Interviewer: The target is integration host factor subunit alpha: MRKSDISRRIADQTGFKQIKADDVVDVILQEIKQTLSRGESVILRRFGTFEVYAKNARDGRNPKTGEPAEIAARNIVRFKPGKPFKDAVNNLLLVETNKS

The starting minibinder is: DNEEMEPDDEEKMLAIIGEPLIEASFKGLKALLKKMKKAKSKKELLAARKEAAFRIAGIFGNKSIRRRIAERIKEVLNQ

Predicted structure:
Amino acid sequence: MRKSDISRRIADQTGFKQIKADDVVDVILQEIKQTLSRGESVILRRFGTFEVYAKNARDGRNPKTGEPAEIAARNIVRFKPGKPFKDAVNNLLLVETNKS
Amino acid sequence: DNEEMEPDDEEKMLAIIGEPLIEASFKGLKALLKKMKKAKSKKELLAARKEAAFRIAGIFGNKSIRRRIAERIKEVLNQ
């Protein structure tokens, strides 16, 4: 799902102008990026958590040239879905079946 | 085995946060937007914008993040 798709759906549901919906999405993305870059996890209530893991600096190699290259210490991120999010998806399927 | 992403990978983040953001923008926020359009005073307008910002920011469980995002969204809505 692209940013423009998300912004358009938000605009459609809220009545925001597209530009305002874009700005709101940008603000949220920027805050998430800055928080994760500081090493802080980001919790999405009922959906899951962006968890941050530190990778130590280590020696590596450029796969194209074979030249020695340092892999700098950096943060990486994984998203861990929460149980309520998984249950909501399953309940949506069950509700659809029961309505039929 | 788990998909790793960089802290600045917007494409992967959008794929994850899209549904939560759309859910947060659901019918409750639409009613708050009507309040903003009908506001008769600056006080009412600012209160409605603050409530809309809190509603959107409410998807975050981190108190500090929620507060920062609410302030930034309020600024956007006030422009």
């Amino acid at each position: 799902m692209r940013k423009s798709d998300i912004s358009r759906r938000i605009a459609d549901q809220t009545g925001f102008k597209q530009i305002k919906a874009d700005d709101v999405v940008d603000v949220i993305l920027q805050e998430i990026k800055q928080t994760l870059s500081r090493g802080e996890s980001v919790i999405l209530r009922r959906f899951g958590t962006f968890e941050v893991y530190a990778k130590n600096a280590r020696d590596g190699r450029n796969p194209k040239t074979g030249e020695p290259a340092e892999i700098a210490a950096r943060n990486i991120v994984r998203f861990k879905p929460g149980k309520p999010f998984k249950d909501a998806v399953n309940n949506l399927l069950l509700v659809e079946t029961n309505k039929s | 085995d788990n998909e790793e992403m960089e802290p600045d990978d917007e494409e992967k983040m959008l794929a994850i946060i899209g549904e939560p953001l759309i859910e947060a923008s659901f019918k409750g926020l639409k009613a708050l937007l009507k309040k903003m359009k009908k506001a008769k005073s600056k006080k009412e307008l600012l209160a409605a914008r603050k409530e809309a910002a809190f509603r959107i920011a409410g998807i975050f469980g981190n108190k500090s993040i929620r507060r920062r995002i609410a302030e930034r969204i309020k600024e956007v809505l006030n422009q």

Designer: Every structure and outcome here comes from computational prediction, not from an assay.

Interviewer: In binder helix 3, I65 rests on target T35 and V42, and I69 on target E31. What do I65N and I69M do together?

Designer: Predicted binding is essentially unaltered, so the start remains the parent, the design to beat. N65 hydrogen-bonds to target E31 and T35, while M69 reaches target V27, I28 and E31. These gains may offset the lost packing.

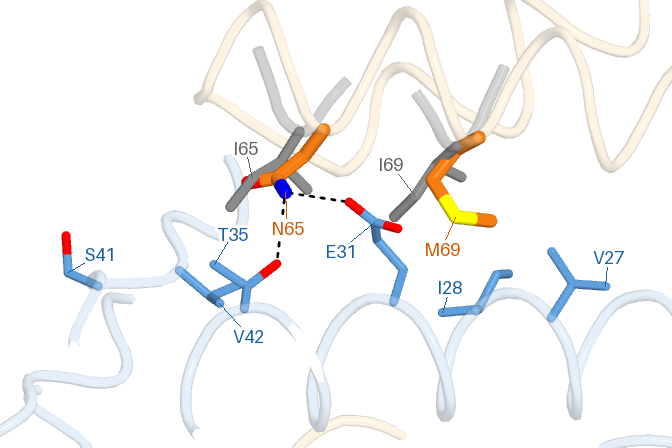
I65N and I69M near target V27, I28, E31, T35 and V42, with old side chains gray, new ones orange and target residues blue. These views use one predicted model apiece and draw its polar contacts as dashes; the text follows the consensus of the predictions, so the two can differ.

Interviewer: Binder L77, late in helix 3, touches target F16. Is L77G tighter, looser or the same?

Designer: Looser, by prediction. Glycine holds no steady contact, and binder L33 and I56 lose target T14 and V24, respectively. Removing the leucine probably costs both hydrophobic packing and helix stability.

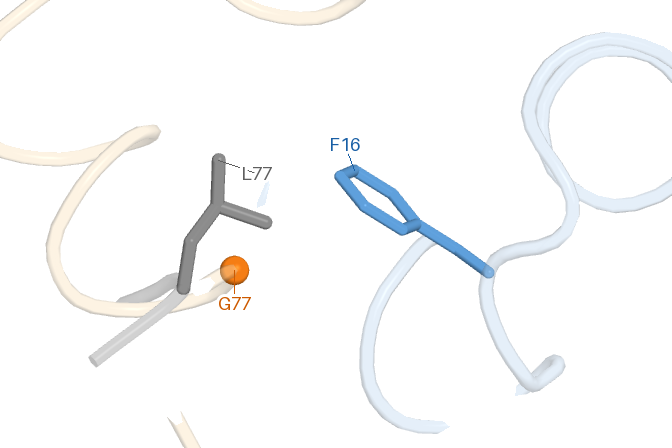
L77G beside target F16.

Interviewer: Binder A15 in helix 1 only grazes target M1. Is A15G an upgrade?

Designer: More of a predicted sidegrade. That faint contact disappears, suggesting the methyl group contributes little.

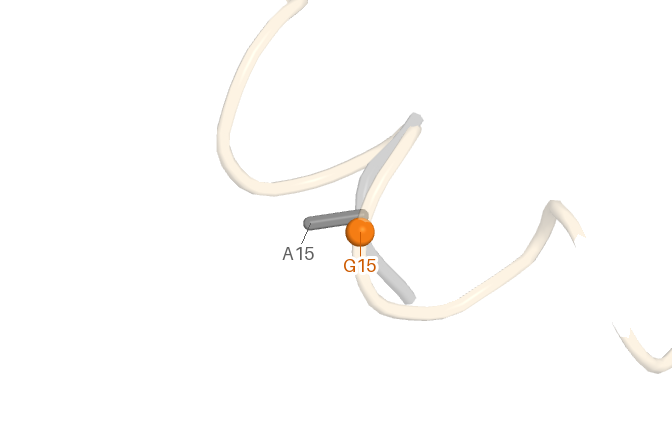
A15G, with no target residue close enough to draw.

Interviewer: In binder helix 1, E10 touches target L29 and salt-bridges to K33, while S25 meets target I10. Would binding suffer with E10L and S25N?

Designer: No, it is expected to hold steady. L10 still lies against target K33, without the charge pairing. N25 loses target I10, but binder F26 picks it up, perhaps compensating.

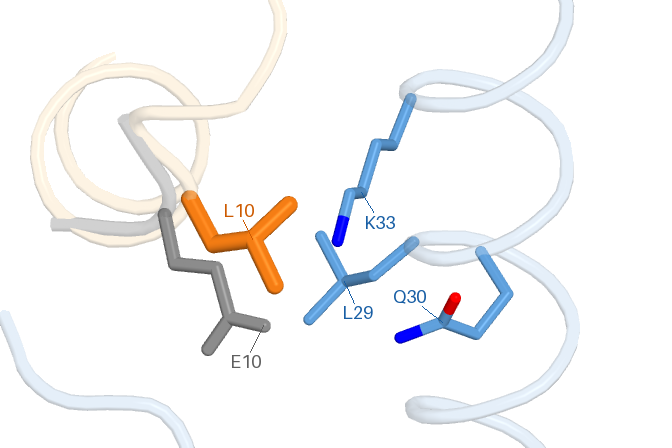
E10L near target L29, Q30 and K33.

Interviewer: Binder I17 in helix 1 contacts target I32 and F50. Binder F60, in the loop after helix 2, nestles among target I28, I32, V42 and L44. How does affinity change with I17T and F60Y?

Designer: Predicted affinity falls sharply, and the binder cannot be placed reliably. Both mutations bring a hydroxyl into hydrophobic surroundings, a plausible penalty, but their effects cannot be separated.

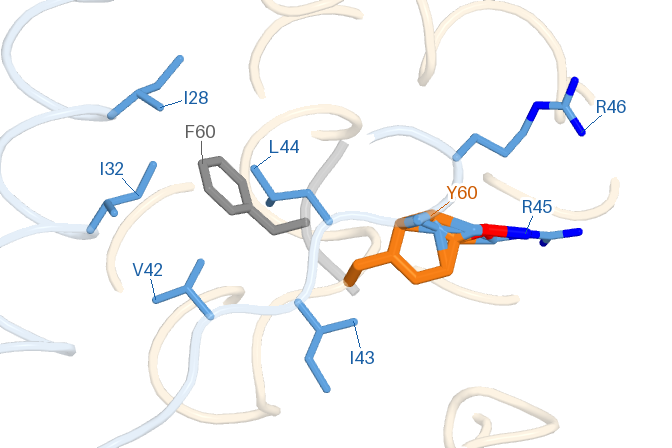
F60Y among target I28, I32, V42 and L44.

Interviewer: E6, in the binder's opening loop, forms a salt bridge with target R74. What is the consequence of E6G?

Designer: Computed binding is about the same. Glycine just brushes target N75 and V77, and binder E4 also loses its bridge to target R78. Both charge pairs seem dispensable.

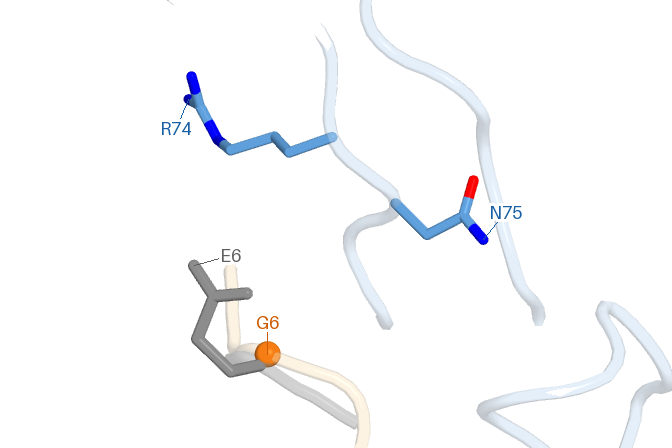
E6G near target R74 and N75.

Interviewer: Binder V76 in helix 3 touches target D23, and its backbone hydrogen-bonds to target K20. Your verdict on V76N?

Designer: The same predicted binding. Asparagine keeps both interactions, so this position apparently need not be hydrophobic.

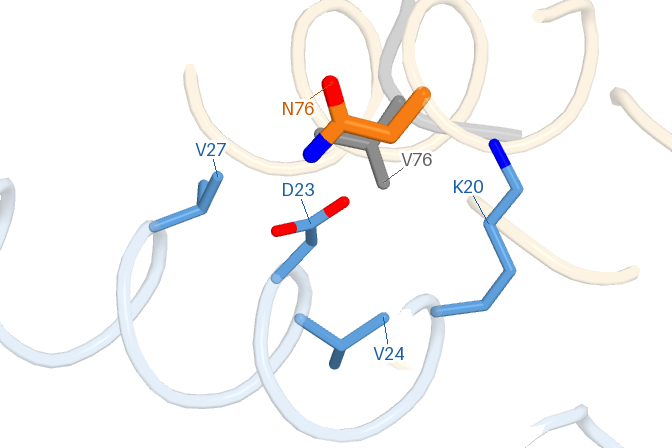
V76N near target K20, D23, V24 and V27.

Interviewer: Binder M13 in helix 1 lies against target L29, K33 and L36. Is M13D an upgrade?

Designer: No, a predicted downgrade. Aspartate makes no lasting contact, and binder E4 loses its bridges to target K55 and R78. A short, charged side chain probably cannot cover this largely nonpolar patch, and the opening loop may shift as a result.

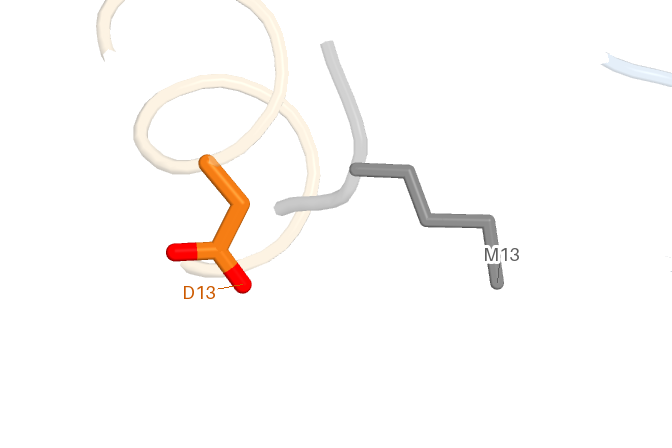
M13D, with the old binder laid onto the new pose and no target residue close enough to draw.

Interviewer: Back to binder V76, beside target K20 and D23. Would binding suffer with V76Y?

Designer: Yes, modelled binding suffers. Tyrosine keeps both interactions and adds target V27, although binder L33 loses target T14. The local contacts don't explain the decline. Since asparagine is tolerated, the ring's bulk may be responsible.

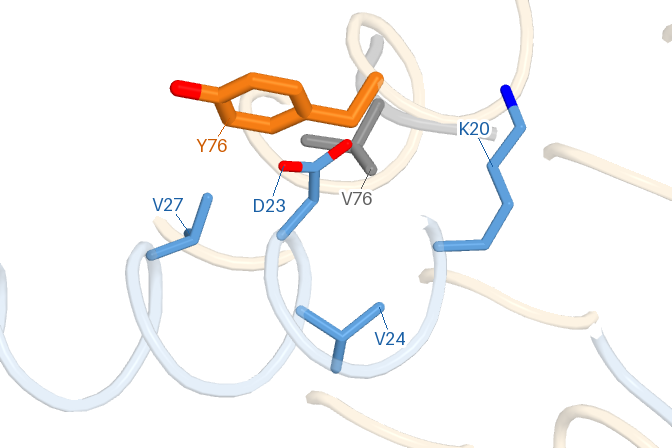
V76Y near target K20, D23, V24 and V27.

Interviewer: Binder L33 in helix 1 covers target T14, G15 and F16, while G58 in helix 2 skims target R45. How does affinity respond to L33Y with G58Q?

Designer: Predicted affinity holds steady. Y33 keeps those contacts and hydrogen-bonds to the target's G15 backbone, and Q58 hydrogen-bonds to target R45. The new bonds may merely replace bonds to water.

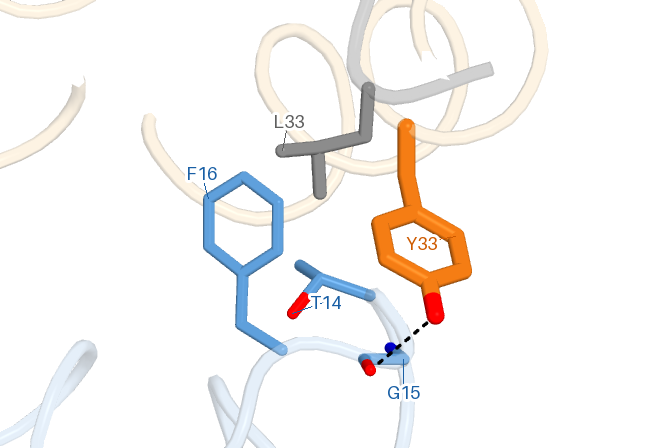
L33Y beside target T14, G15 and F16.

Interviewer: Binder I22 in helix 1 meets target M1 and R9, and binder I69 meets target E31. Sum up I22M with I69R.

Designer: Reduced binding is predicted. M22 touches target R9 and I10, and R69 forms a salt bridge with target E31, but binder S25 loses target I10 and binder I65 loses target V42. Disturbed packing may outweigh the bridge, though either mutation could be responsible.

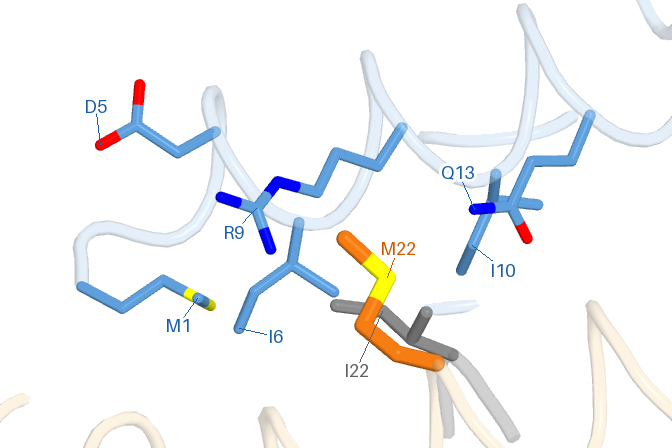
I22M near target M1, I6, R9 and I10.

Interviewer: The parent is still the starting design, with its I69 against target E31. Is I69A tighter, looser or the same?

Designer: Tighter in the prediction, and this becomes the parent. A69 only grazes target V27 and E31. Binder I17 gains target L44, but that also happens in designs that don't improve, so the contacts offer no clear explanation. Small, helix-friendly alanine may let helix 3 settle more comfortably.

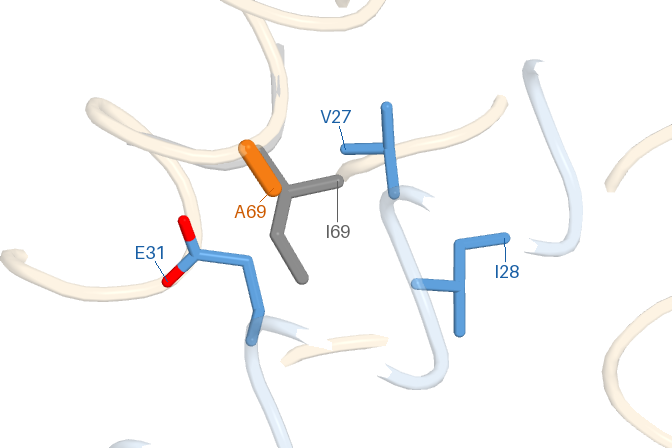
I69A near target V27, I28 and E31.

Interviewer: In this parent, I17 touches target L44 and F50, and F60 still sits among target I28, I32, V42 and L44. Is I17V with F60R an upgrade?

Designer: No, a large predicted downgrade, with no trustworthy bound arrangement. Burying arginine's charge among hydrophobic residues is likely costly, but shortening binder I17 may contribute too.

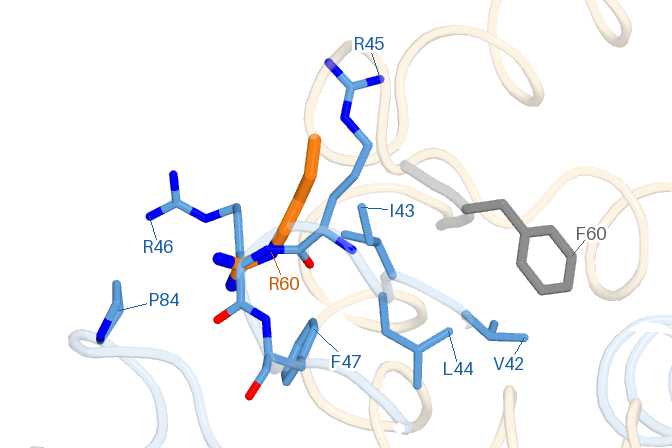
F60R, with the variant laid onto the earlier design's pose, near target V42, L44, R45 and F47.

Interviewer: E23 and F26, in binder helix 1, have no steady target partners in this parent. Would E23A with F26Y hurt binding?

Designer: No, computed binding stays level. A23 makes no steady contact either, and Y26 reaches target Q13, apparently too small an addition to matter.

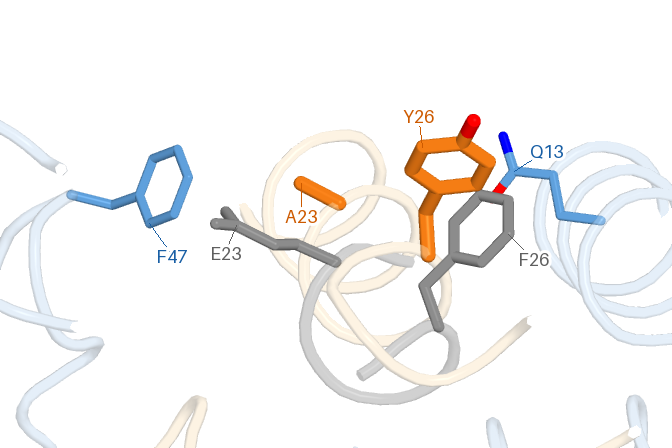
F26Y and E23A with target Q13 and F47.

Interviewer: P7, in the binder's opening loop, contacts target L36, N75 and V77, and binder F60 fills its hydrophobic pocket. What happens to affinity with P7I and F60L?

Designer: Predicted affinity barely moves. L60 retains only target I32. I7 touches target F50, V77, R78 and F79, and the loop changes register: its backbone bond to target V77 passes from M5 to I7, while M5 bonds to target F79. Gains there might balance losses in the pocket.

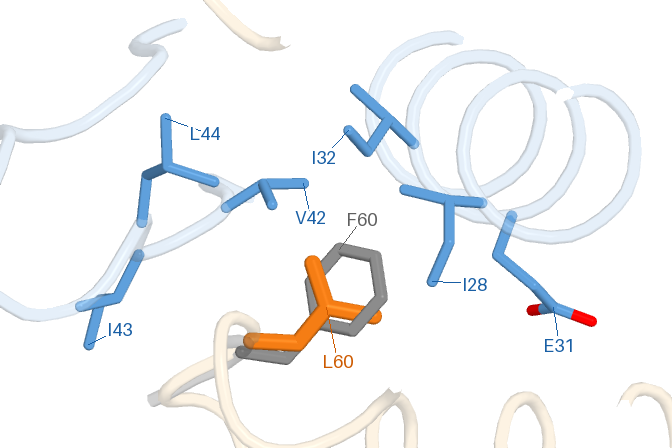
F60L among target I28, I32, V42 and L44.

Interviewer: Binder E6 still pairs with target R74. What does E6S do?

Designer: It leaves predicted binding about where it was, so the parent stays. Serine gives up the salt bridge and only brushes target V77. As with glycine, the bridge appears unnecessary.

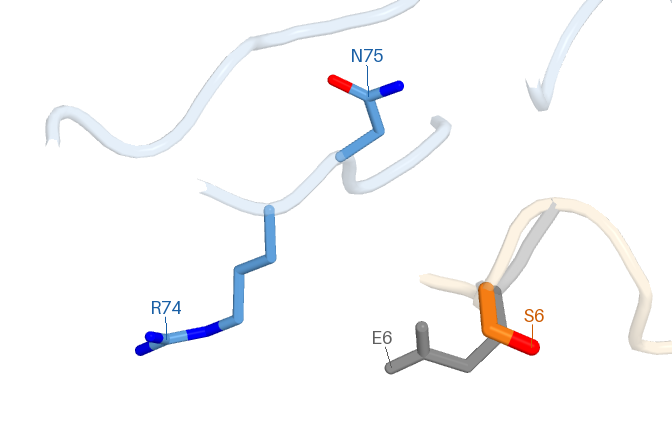
E6S near target R74 and N75.

Interviewer: And your verdict on E6S with F26V? In the parent, E6 bridges to target R74 and F26 lacks a steady partner.

Designer: Tighter, as modelled, and both mutations are kept. S6 again skims target V77, while V26 fits against target I10, Q13 and T14. Binder L32 gains target F16 as binder L77 loses it. Because E6S alone changes little, F26V probably supplies the gain. Compact valine seems to suit this helix surface better than either aromatic ring.

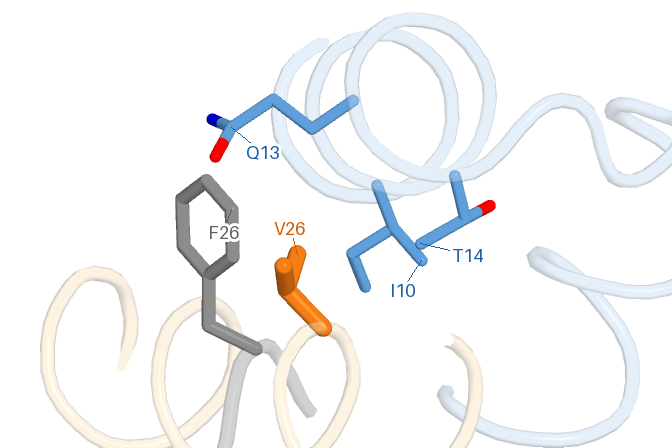
F26V beside target I10, Q13 and T14.

Interviewer: Which design is best overall?

Designer: The one carrying E6S, F26V and I69A. It is predicted to bind far better than the start, with a confidently modelled interface. Its sequence is: DNEEMSPDDEEKMLAIIGEPLIEASVKGLKALLKKMKKAKSKKELLAARKEAAFRIAGIFGNKSIRRRAAERIKEVLNQ

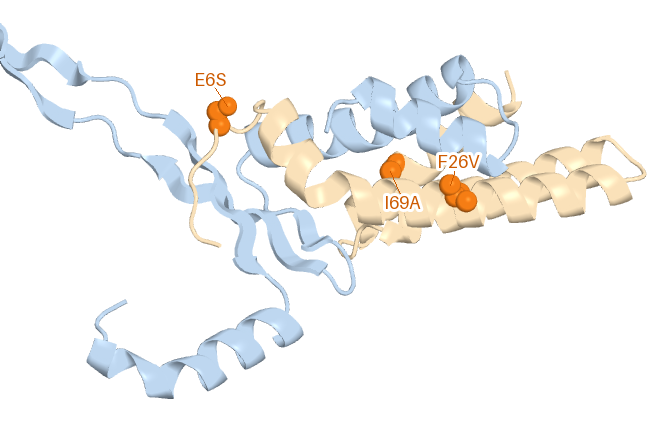
The final complex, with the target pale blue, the binder pale orange and the side chains changed by E6S, F26V and I69A as orange spheres.

Interviewer: What does this target want from a binder?

Designer: The predictions favor hydrophobic side chains sized to fit. Binder M13, I17 and F60 cover a surface that includes target I28, I32, V42, L44 and F50. Backbone hydrogen bonds flank it, from binder M5 to target V77, and from binder I59 and G61 to target R45 and I43. On the binder, the predictions also favor valine at 26, alanine at 69, leucine over glycine at 77, and a modest side chain such as valine or asparagine at 76.

They argue against aspartate at binder position 13 and tyrosine at 76. The largest losses come from changing 17 while putting a polar or charged group at 60, although neither change is isolated. Salt bridges from binder positions 6 and 10 look optional, and the designs that add hydrogen bonds at 33, 58 or 65 show no predicted gain.